The site on this ABM domain-containing protein from Roseobacteraceae posed a problem of mixed chemistry. Aromatic and aliphatic side chains from its helices and strands lay among glutamates and glutamines, so a binder had to cover nonpolar surface while leaving polar groups with either a partner or access to water. The binder was a nanobody of 126 residues.

Target sequence: MKDIVAKTEPITIVVQFQTKPGQQDHAKEVVNRILRDVLAEEGNVNVQMFQDPDDPTKFLFIETFVSKAAETAHTQTPHMQRFYQEIAEPLDGESTLAYWRPYGLFEGAGARTVDFDLPN

Starting nanobody: QVQLVESGGGLVQAGGSLRLSCAVSGRISSNYAAGWFRQAPGKEREFVATITSSSTSTLYADSVKGRFTISRDTAKNMVFLQMNSLKIEDTALYYCAVLFMFAPGTLGDPDRYNYWGQGTQVTVSS

Predicted starting complex, target first:
Amino acid sequence: MKDIVAKTEPITIVVQFQTKPGQQDHAKEVVNRILRDVLAEEGNVNVQMFQDPDDPTKFLFIETFVSKAAETAHTQTPHMQRFYQEIAEPLDGESTLAYWRPYGLFEGAGARTVDFDLPN
Amino acid sequence: QVQLVESGGGLVQAGGSLRLSCAVSGRISSNYAAGWFRQAPGKEREFVATITSSSTSTLYADSVKGRFTISRDTAKNMVFLQMNSLKIEDTALYYCAVLFMFAPGTLGDPDRYNYWGQGTQVTVSS
């Protein structure tokens, strides 16, 4: 049963997974292949991507969508369907997903001094 | 590619039993939640049962609790549904499905499942 968030309210997901030893670069390649398509989804607000500074096999993603329906639609896109197949090899164990209700999203003064390139 | 193939459906009298099987193959690890869903003619697909990959956690629709048991053989990538005390209302096309990234609240939502089988028909007669 589910009744997590009203379909029209923004929702944030927190996704974690770990890779097999030595497979972290493979996992990054798999993520990189879909990032532009994820950002282009009508319902995507933003994506934040993290790797544990002490254990390179551990990854965390924080993704905000305009609605629960948008988050569900995201999981059914062709690029996400490819991701689920491609990530299977480097992935170790279950991934986790948790829902959060965003109540604010802001950039601070330092944002203009930090850039991340979209992958080639 | 990922394929799910259901088997074990058929015609059974009310009160009888059937065991459904789902073979999961292709480019897939064992780190998925697996579910059974069913669809009767003219109705929406409904949740029946799900089992997670790393634990014995199971979830059942209220209508099947105590009568149906989901299980899996992770080494063989097989998922099973033991259906006992079958009722006429259990008549439906039964689908196996898998879900990779899940929270507890997503396990019963068919819109979240990533891969689906073609279904196996279960018909319960009086």
């Amino acid at each position: 049963m589910k009744d997590i968030v009203a379909k029209t309210e923004p929702i944030t997901i927190v996704v974690q997974f770990q890779t097999k030893p030595g497979q972290q670069d493979h996992a990054k390649e798999v993520v990189n292949r879909i990032l532009r398509d994820v950002l282009a989804e009508e319902g995507n607000v933003n994506v934040q991507m993290f790797q544990d500074p002490d254990d390179p096999t551990k990854f965390l993603f924080i993704e905000t969508f305009v609605s629960k329906a948008a988050e569900t639609a995201h999981t059914q896109t062709p690029h996400m369907q490819r991701f689920y197949q491609e990530i299977a090899e480097p992935l170790d164990g279950e991934s986790t997903l948790a829902y959060w209700r965003p109540y604010g999203l802001f950039e601070g003064a330092g944002a203009r001094t930090v850039d991340f390139d979209l992958p080639n | 590619q990922v394929q799910l193939v259901e088997s074990g459906g058929g015609l059974v009298q009310a009160g009888g039993s059937l065991r459904l099987s789902c073979a999961v193959s292709g480019r897939i690890s064992s780190n998925y939640a697996a579910g059974w869903f069913r669809q009767a003619p003219g109705k929406e697909r409904e949740f029946v049962a799900t089992i997670t990959s790393s634990s014995t956690s199971t979830l059942y629709a209220d209508s099947v609790k105590g009568r149906f048991t989901i299980s899996r053989d992770t080494a063989k990538n097989m998922v099973f549904l033991q259906m006992n005390s079958l009722k006429i209302e259990d008549t439906a096309l039964y689908y196996c499905a898998v879900l990779f990234m899940f929270a507890p609240g997503t396990l019963g939502d068919p819109d979240r499942y990533n891969y689906w089988g073609q279904g196996t028909q279960v018909t319960v007669s009086s």

Nothing was measured in a laboratory: the structures were predicted, and every outcome was judged from the computed interface. Residues are numbered sequentially along each chain, not by an antibody scheme. Each design was made from, and compared with, the best one so far, called the baseline.

## Design 1: Asp109Tyr

Asp109Tyr was predicted to be an affinity-reducing change. Asp109, in the binder's CDR3, had no stable contact with the target, yet with tyrosine there the complex could not be modelled with confidence. No lost contact explained this, though the aspartate may have helped shape the loop. The starting nanobody remained the baseline.

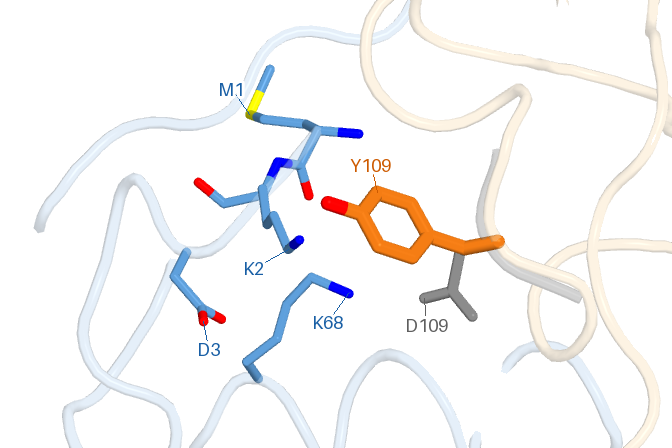
Asp109Tyr, with the old side chain in gray, the new one in orange, and target Met1, Lys2, Asp3 and Lys68 in blue. The close-ups each come from a single predicted structure, whose polar contacts are dashed; the description keeps to bonds found in a majority of the models.

## Design 2: Leu59Phe/Gly105Leu

The Leu59Phe/Gly105Leu substitutions left predicted affinity about where it was. Neither binder position, 59 in CDR2 or 105 in CDR3, engaged the target consistently before or after. The added hydrophobic bulk seemed to be tolerated without finding a partner, and the pair was not kept.

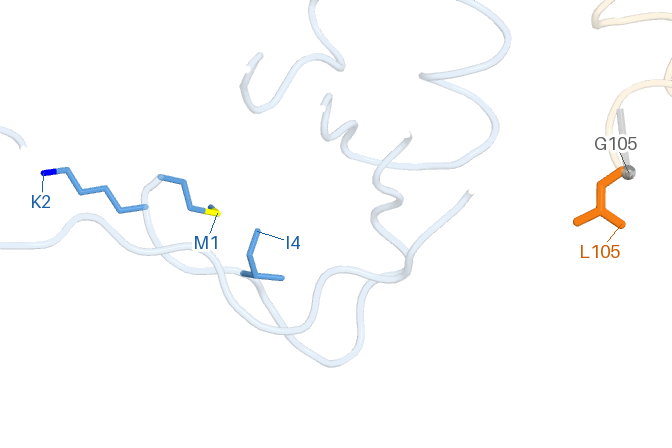
Gly105Leu, shown with target Met1, Lys2 and Ile4.

## Design 3: Phe102Tyr

With Phe102Tyr on the binder, predicted affinity increased relative to the baseline. The CDR3 phenylalanine had only grazed target Glu94 and Leu97, whereas tyrosine formed a hydrogen bond to Glu94. Keeping the ring and adding a hydroxyl donor plausibly suited this acidic loop residue. Although binder Asn31 lost its contact with target Leu91, this design became the baseline.

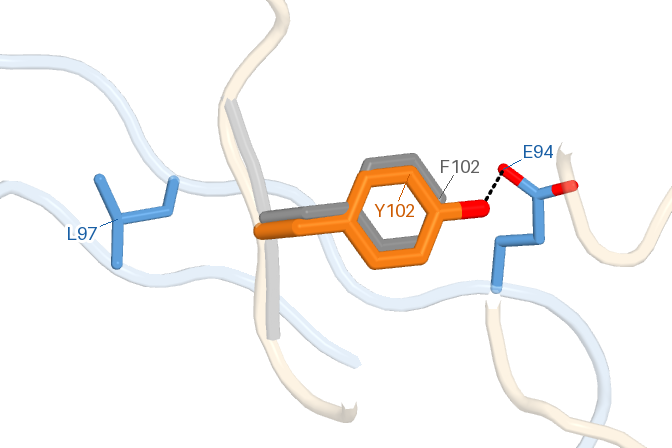
Phe102Tyr, shown with target Glu94 and Leu97.

## Design 4: Asp111Leu

In the modelled complex, Asp111Leu was a strongly affinity-reducing change. Asp111 in CDR3 had made a backbone hydrogen bond to target Gln76, and the leucine variant had no reliable placement on the target. Leucine offers the same backbone atoms, so the aspartate side chain may have mattered by holding that stretch of loop in position. The substitution was dropped.

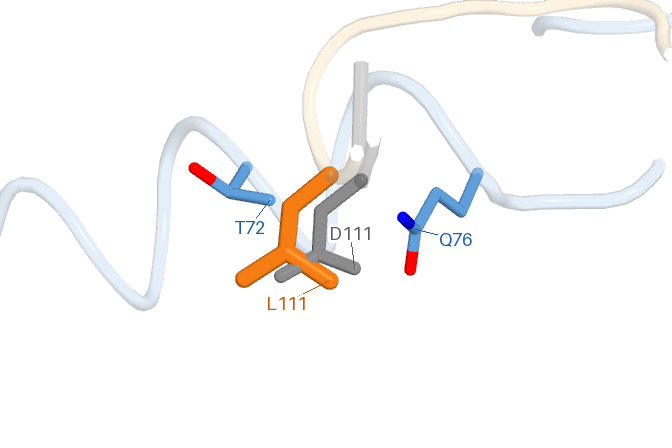
Asp111Leu, shown with target Thr72 and Gln76.

## Design 5: Ser29Trp

The Ser29Trp substitution compromised predicted affinity. Ser29 in CDR1 had rested against Ala88 on a target helix, while tryptophan found no lasting contact. Binder Arg112 also lost a backbone hydrogen bond to target Gln76. The indole was probably too large for the spot that serine occupied, and serine was retained.

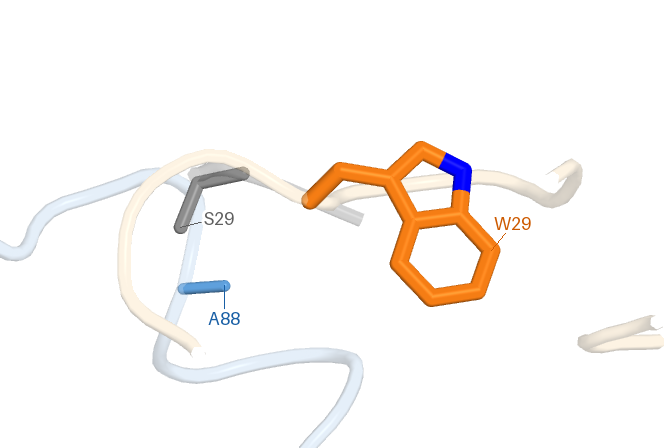
Ser29Trp, shown with target Ala88.

## Design 6: Tyr113Ser

With Tyr113Ser, computed affinity fell far below the baseline. Tyr113 in CDR3 had only brushed target Gln76, but replacing it with serine left the binding arrangement uncertain. So slight a contact did not account for the loss, and the ring may instead have supported the nanobody's own loop. Tyrosine stayed.

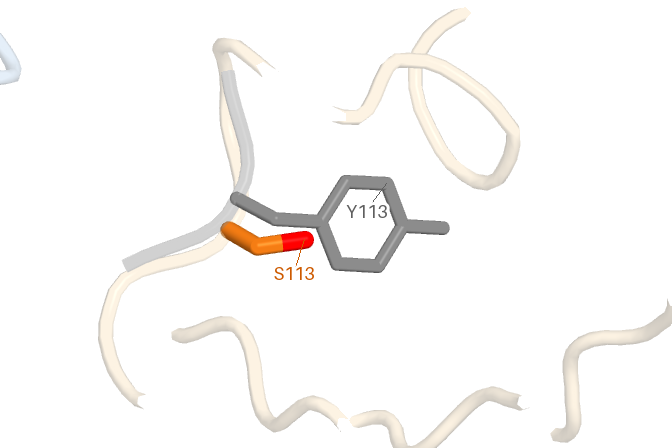
Tyr113Ser, with no target residue near enough to be drawn.

## Design 7: Tyr115Asn

Tyr115Asn was predicted to be a severely affinity-reducing change. The CDR3 tyrosine had hydrogen bonded to the backbone of target Gln81, and had both lain against and hydrogen bonded to target Gln85. With asparagine, no dependable complex emerged. Asparagine is also polar, but it probably lacked the reach and flat surface needed to meet this helix. The baseline was unchanged.

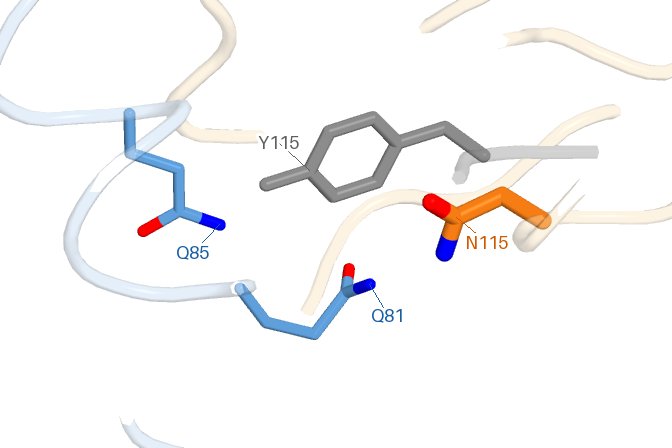
Tyr115Asn, shown with target Gln81 and Gln85.

## Design 8: Asn31Gln/Phe100Trp

The Asn31Gln/Phe100Trp pair greatly weakened predicted binding. Asn31 in CDR1 had sat against target Gly93 and hydrogen bonded to its backbone, while Phe100 in CDR3 had leaned on target Tyr84. The variant could not be placed confidently and was discarded. Both substitutions enlarged a side chain while keeping its general character, so crowding was a possible cause, but neither could be singled out.

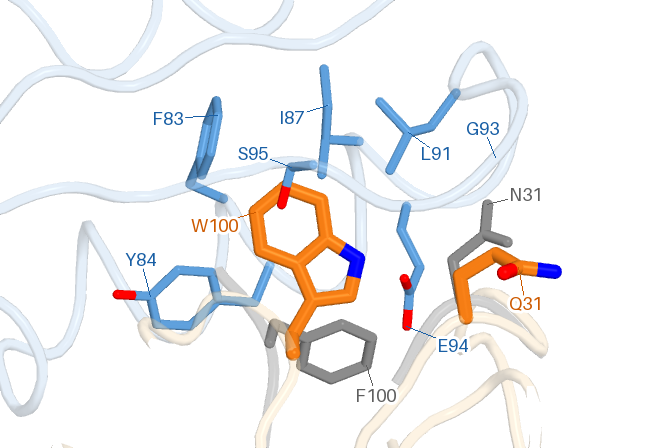
Asn31Gln/Phe100Trp, shown with target Phe83, Tyr84, Ile87, Leu91, Gly93, Glu94 and Ser95.

## Design 9: Asn31Leu/Arg112Ser

For Asn31Leu/Arg112Ser, expected affinity decreased sharply relative to the baseline. Arg112 in CDR3 had formed a salt bridge with target Glu71, a contact with Thr72, a backbone hydrogen bond to Gln76 and a hydrogen bond to Tyr99. Serine has neither the charge nor the length of arginine, and leucine at binder position 31 removed the amide that faced target Gly93. The prediction settled on no convincing complex, and either change could have been responsible. Neither was kept.

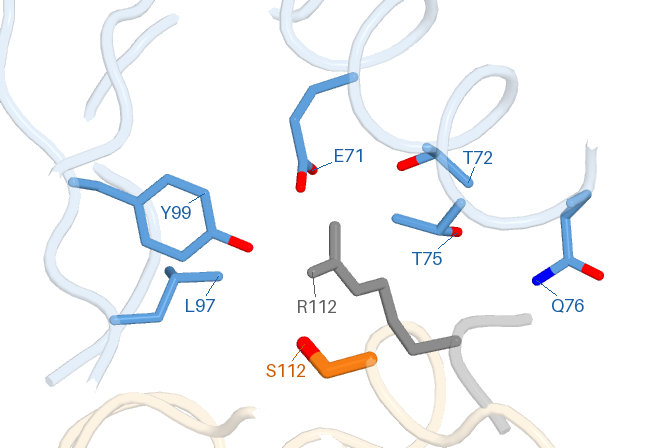
Arg112Ser, shown with target Glu71, Thr72, Thr75, Gln76, Leu97 and Tyr99.

## Design 10: Met101Pro/Tyr113Trp

Met101Pro/Tyr113Trp was computed to be a strongly affinity-reducing combination. In CDR3, Met101 had nestled against target Phe83 and Ser95, and Tyr113 had lightly touched target Gln76. How the variant would sit on the target was unresolved. Proline restricts the backbone and tryptophan needs more room than tyrosine, so either might have distorted the loop. The baseline stood.

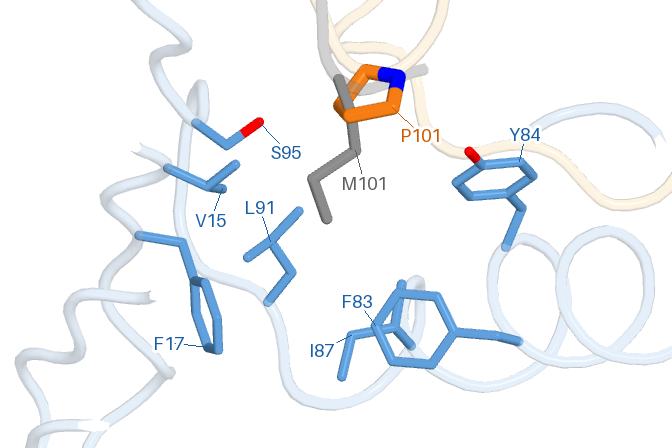
Met101Pro, shown with target Val15, Phe17, Phe83, Tyr84, Ile87, Leu91 and Ser95.

## Design 11: Ser57Ile/Met101Phe

The Ser57Ile/Met101Phe substitutions boosted predicted affinity. Phe101 in CDR3 kept methionine's contacts with target Phe83 and Ser95 and also reached Tyr84 and the strand residues Val15 and Phe17. Binder Asn31 regained its contact with target Leu91, while position 57 in CDR2 had no persistent contact as either serine or isoleucine.

A broad, rigid ring plausibly filled this aromatic-rich pocket between helix and strand better than a flexible methionine. The contacts pointed to Phe101, but neither substitution was made alone, so the gain belonged to the pair. Both entered the baseline.

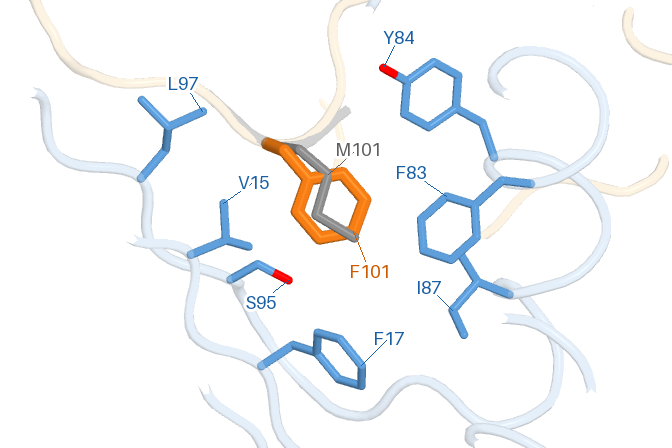
Met101Phe, shown with target Val15, Phe17, Phe83, Tyr84, Ile87, Ser95 and Leu97.

## Design 12: Leu99Gln

With Leu99Gln on the binder, modelled affinity rose above the baseline. Neither side chain at this CDR3 position made a sustained contact with the target. Elsewhere, binder Tyr102 lost its hydrogen bond to target Glu94, and binder Arg112 lost its backbone hydrogen bond to target Gln76. The contacts therefore did not explain the gain, although an effect on loop conformation was possible. Gln99 was carried forward.

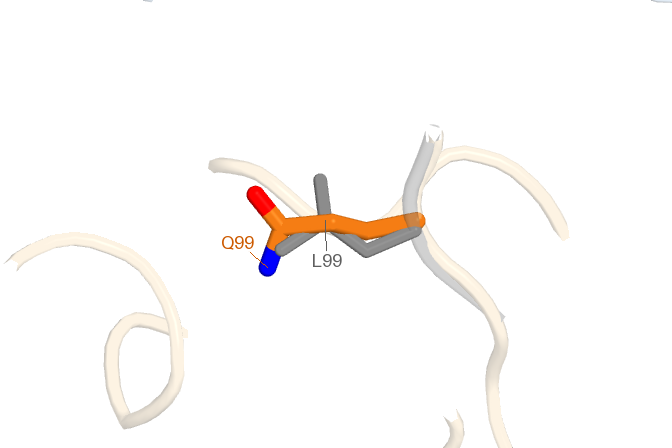
Leu99Gln, with no target residue close enough to appear.

## Design 13: Asn31Leu

Asn31Leu alone was predicted to be a strongly affinity-reducing change. In CDR1, the hydrogen bond to the backbone of target Gly93 gave way to leucine pressing against target Leu91, Gly93 and Glu94. In CDR3, Ala103 lost contact with target Tyr99, and Arg112 with target Thr72. A nonpolar side chain against this largely polar loop may have shifted the nanobody, so that new local contacts came at a cost elsewhere. Asparagine was retained.

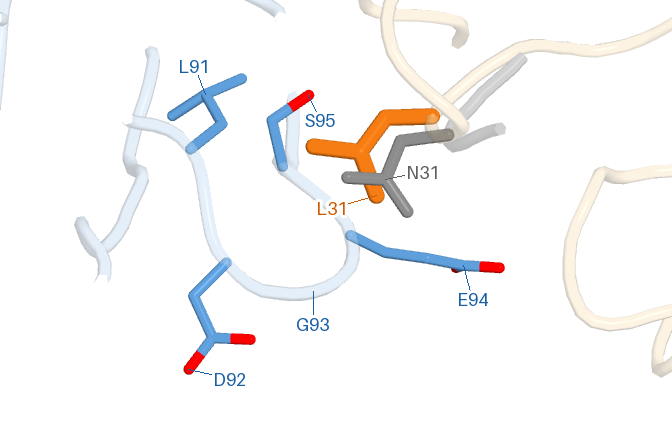
Asn31Leu, shown with target Leu91, Asp92, Gly93, Glu94 and Ser95.

## Design 14: Phe100Met/Phe101Leu

The Phe100Met/Phe101Leu pair badly compromised computed affinity. Binder Phe100 had lain against target Tyr84, and binder Phe101 had occupied the pocket formed by target Val15, Phe17, Phe83, Tyr84 and Ser95. Without the rings, there was no trustworthy model of the complex. Both replacements were hydrophobic, which suggested that shape or aromatic character mattered at one or both positions. The pair was rejected.

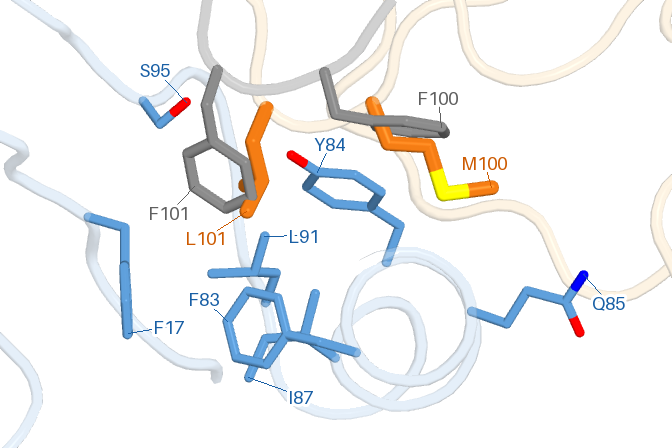
Phe100Met/Phe101Leu, shown with target Phe17, Phe83, Tyr84, Gln85, Ile87, Leu91 and Ser95.

## Design 15: Tyr113Asn/Asn114Tyr

For Tyr113Asn/Asn114Tyr, predicted affinity dropped far below the baseline. Binder Tyr113 had by then acquired a backbone hydrogen bond to target Gln76, which asparagine did not keep. At binder position 114, tyrosine stayed against target Tyr84 and touched Thr75, but lacked asparagine's hydrogen bond to the Thr75 backbone.

Distant contacts changed too. Binder Gln1 replaced Arg27 at target Gln85, binder Ile28 replaced Ser29 at target Ala88, and binder Ala103 left target Tyr99. This suggested a less favorable seating of the whole nanobody, which could not be assigned to either substitution. Neither was kept.

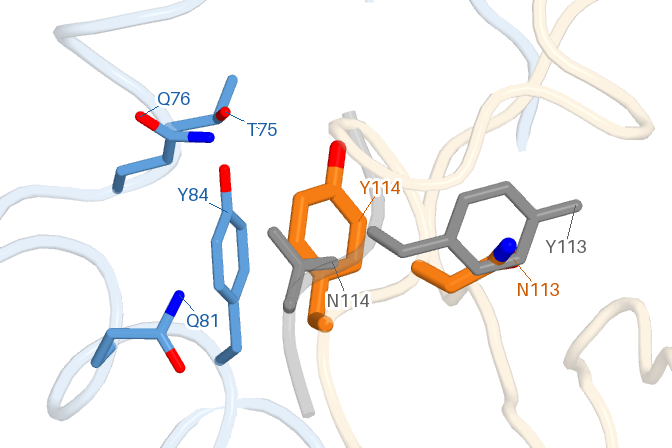
Tyr113Asn/Asn114Tyr, shown with target Thr75, Gln76, Gln81 and Tyr84.

## Design 16: Phe101Leu

Phe101Leu alone was a strongly affinity-reducing change in the prediction. Leucine still met target Val15 and Tyr84 but no longer reached Phe17, Phe83 or Ser95, and binder Tyr115 stopped resting against target Gln81. The smaller, branched side chain apparently underfilled the pocket. This isolated the importance of position 101, where phenylalanine remained.

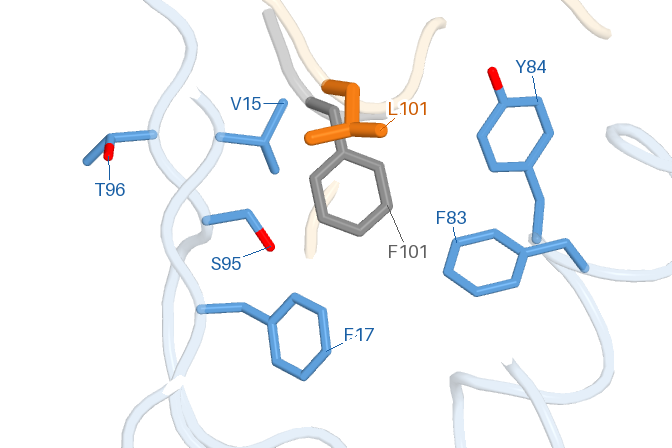
Phe101Leu, shown with target Val15, Phe17, Phe83, Tyr84, Ser95 and Thr96.

## Design 17: Asn31Thr

The Asn31Thr substitution spared predicted affinity. Threonine in CDR1 sat against target Gly93 and Glu94 without asparagine's hydrogen bond to the Gly93 backbone, and binder Tyr102 recovered its hydrogen bond to target Glu94. The Gly93 bond thus appeared replaceable, and leucine's poor showing here more likely reflected its bulk or nonpolar character. With no clear gain, the baseline kept asparagine.

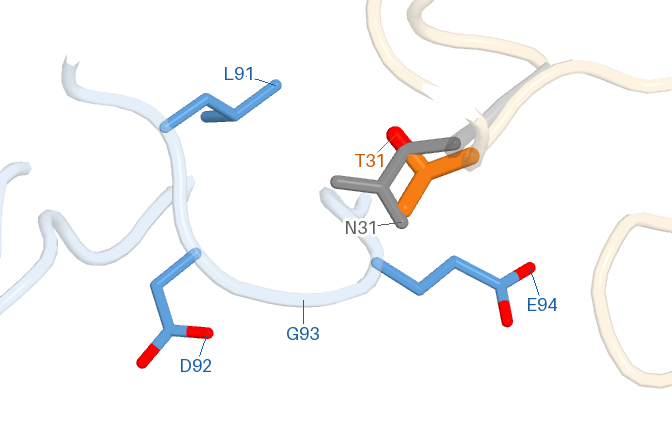
Asn31Thr, shown with target Leu91, Asp92, Gly93 and Glu94.

## Design 18: Ser29Arg/Asp111His

With Ser29Arg/Asp111His, expected affinity decreased greatly relative to the baseline. Arginine in CDR1, like tryptophan earlier, lost the contact with target Ala88, which binder Ile28 took up. His111 in CDR3 preserved the backbone hydrogen bond to target Gln76. However, binder Arg27 parted from target Gln85, binder Asn31 lost its bond to target Gly93, and binder Phe101 lost touch with target Phe17. Both substituted positions had been sensitive on their own, so either could have contributed. The pair was dropped.

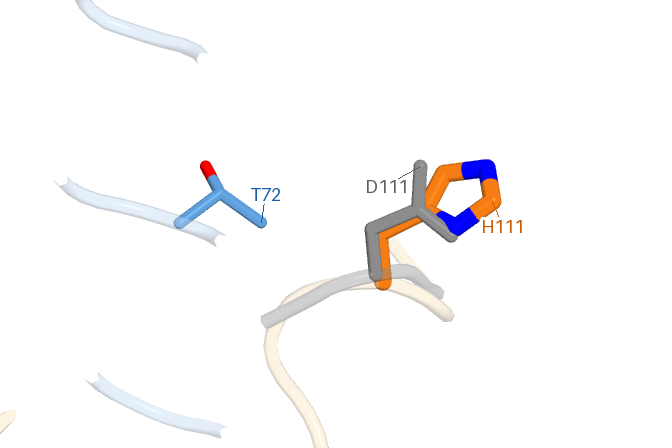
Asp111His, shown with target Thr72.

## The resulting nanobody

The best overall was design 12, which carried Ser57Ile/Leu99Gln/Met101Phe/Phe102Tyr. It was predicted to bind far better than the starting nanobody, with moderate confidence in its modelled interface.

Final sequence: QVQLVESGGGLVQAGGSLRLSCAVSGRISSNYAAGWFRQAPGKEREFVATITSSSTITLYADSVKGRFTISRDTAKNMVFLQMNSLKIEDTALYYCAVQFFYAPGTLGDPDRYNYWGQGTQVTVSS

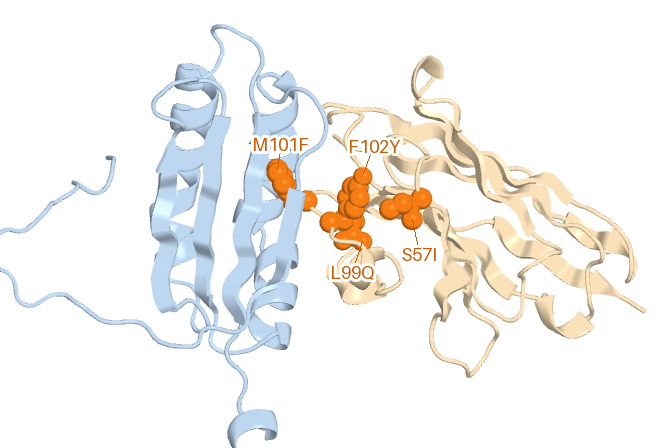
The whole final complex, with the target in pale blue, the binder in pale orange and the side chains that differ from the start as orange spheres.

## What the predictions favored

The predictions favored an interface carried mainly by CDR3. Phenylalanine at binder position 101 best suited the pocket of target Val15, Phe17, Phe83, Tyr84 and Ser95, with binder Phe100 alongside on Tyr84. Around this core, binder Tyr115 reached target Gln81, binder Asn114 bonded to the backbone of target Thr75, and binder Arg112 joined target Glu71 and Tyr99. Positions 100, 112 and 114 were changed only in pairs, so their individual needs were less certain.

Facing the target loop around Gly93 and Glu94, the models preferred tyrosine at binder position 102, although its hydrogen bond came and went, and a small polar residue, asparagine or threonine, at 31. Serine suited binder position 29 beside target Ala88. Binder Gln99 helped without a direct contact, while the separate value of Ile57 was unknown.

The changes to avoid in the binder, by these predictions, were leucine at 31 or 101, bulky residues at 29, and short polar replacements for Tyr113 or Tyr115. Exchanging Asp109 or Asp111 for a larger, more hydrophobic residue was also disfavored. Like Tyr113, these aspartates offered the target little or no side-chain contact, and they may have served by keeping CDR3 in the shape that fitted the site.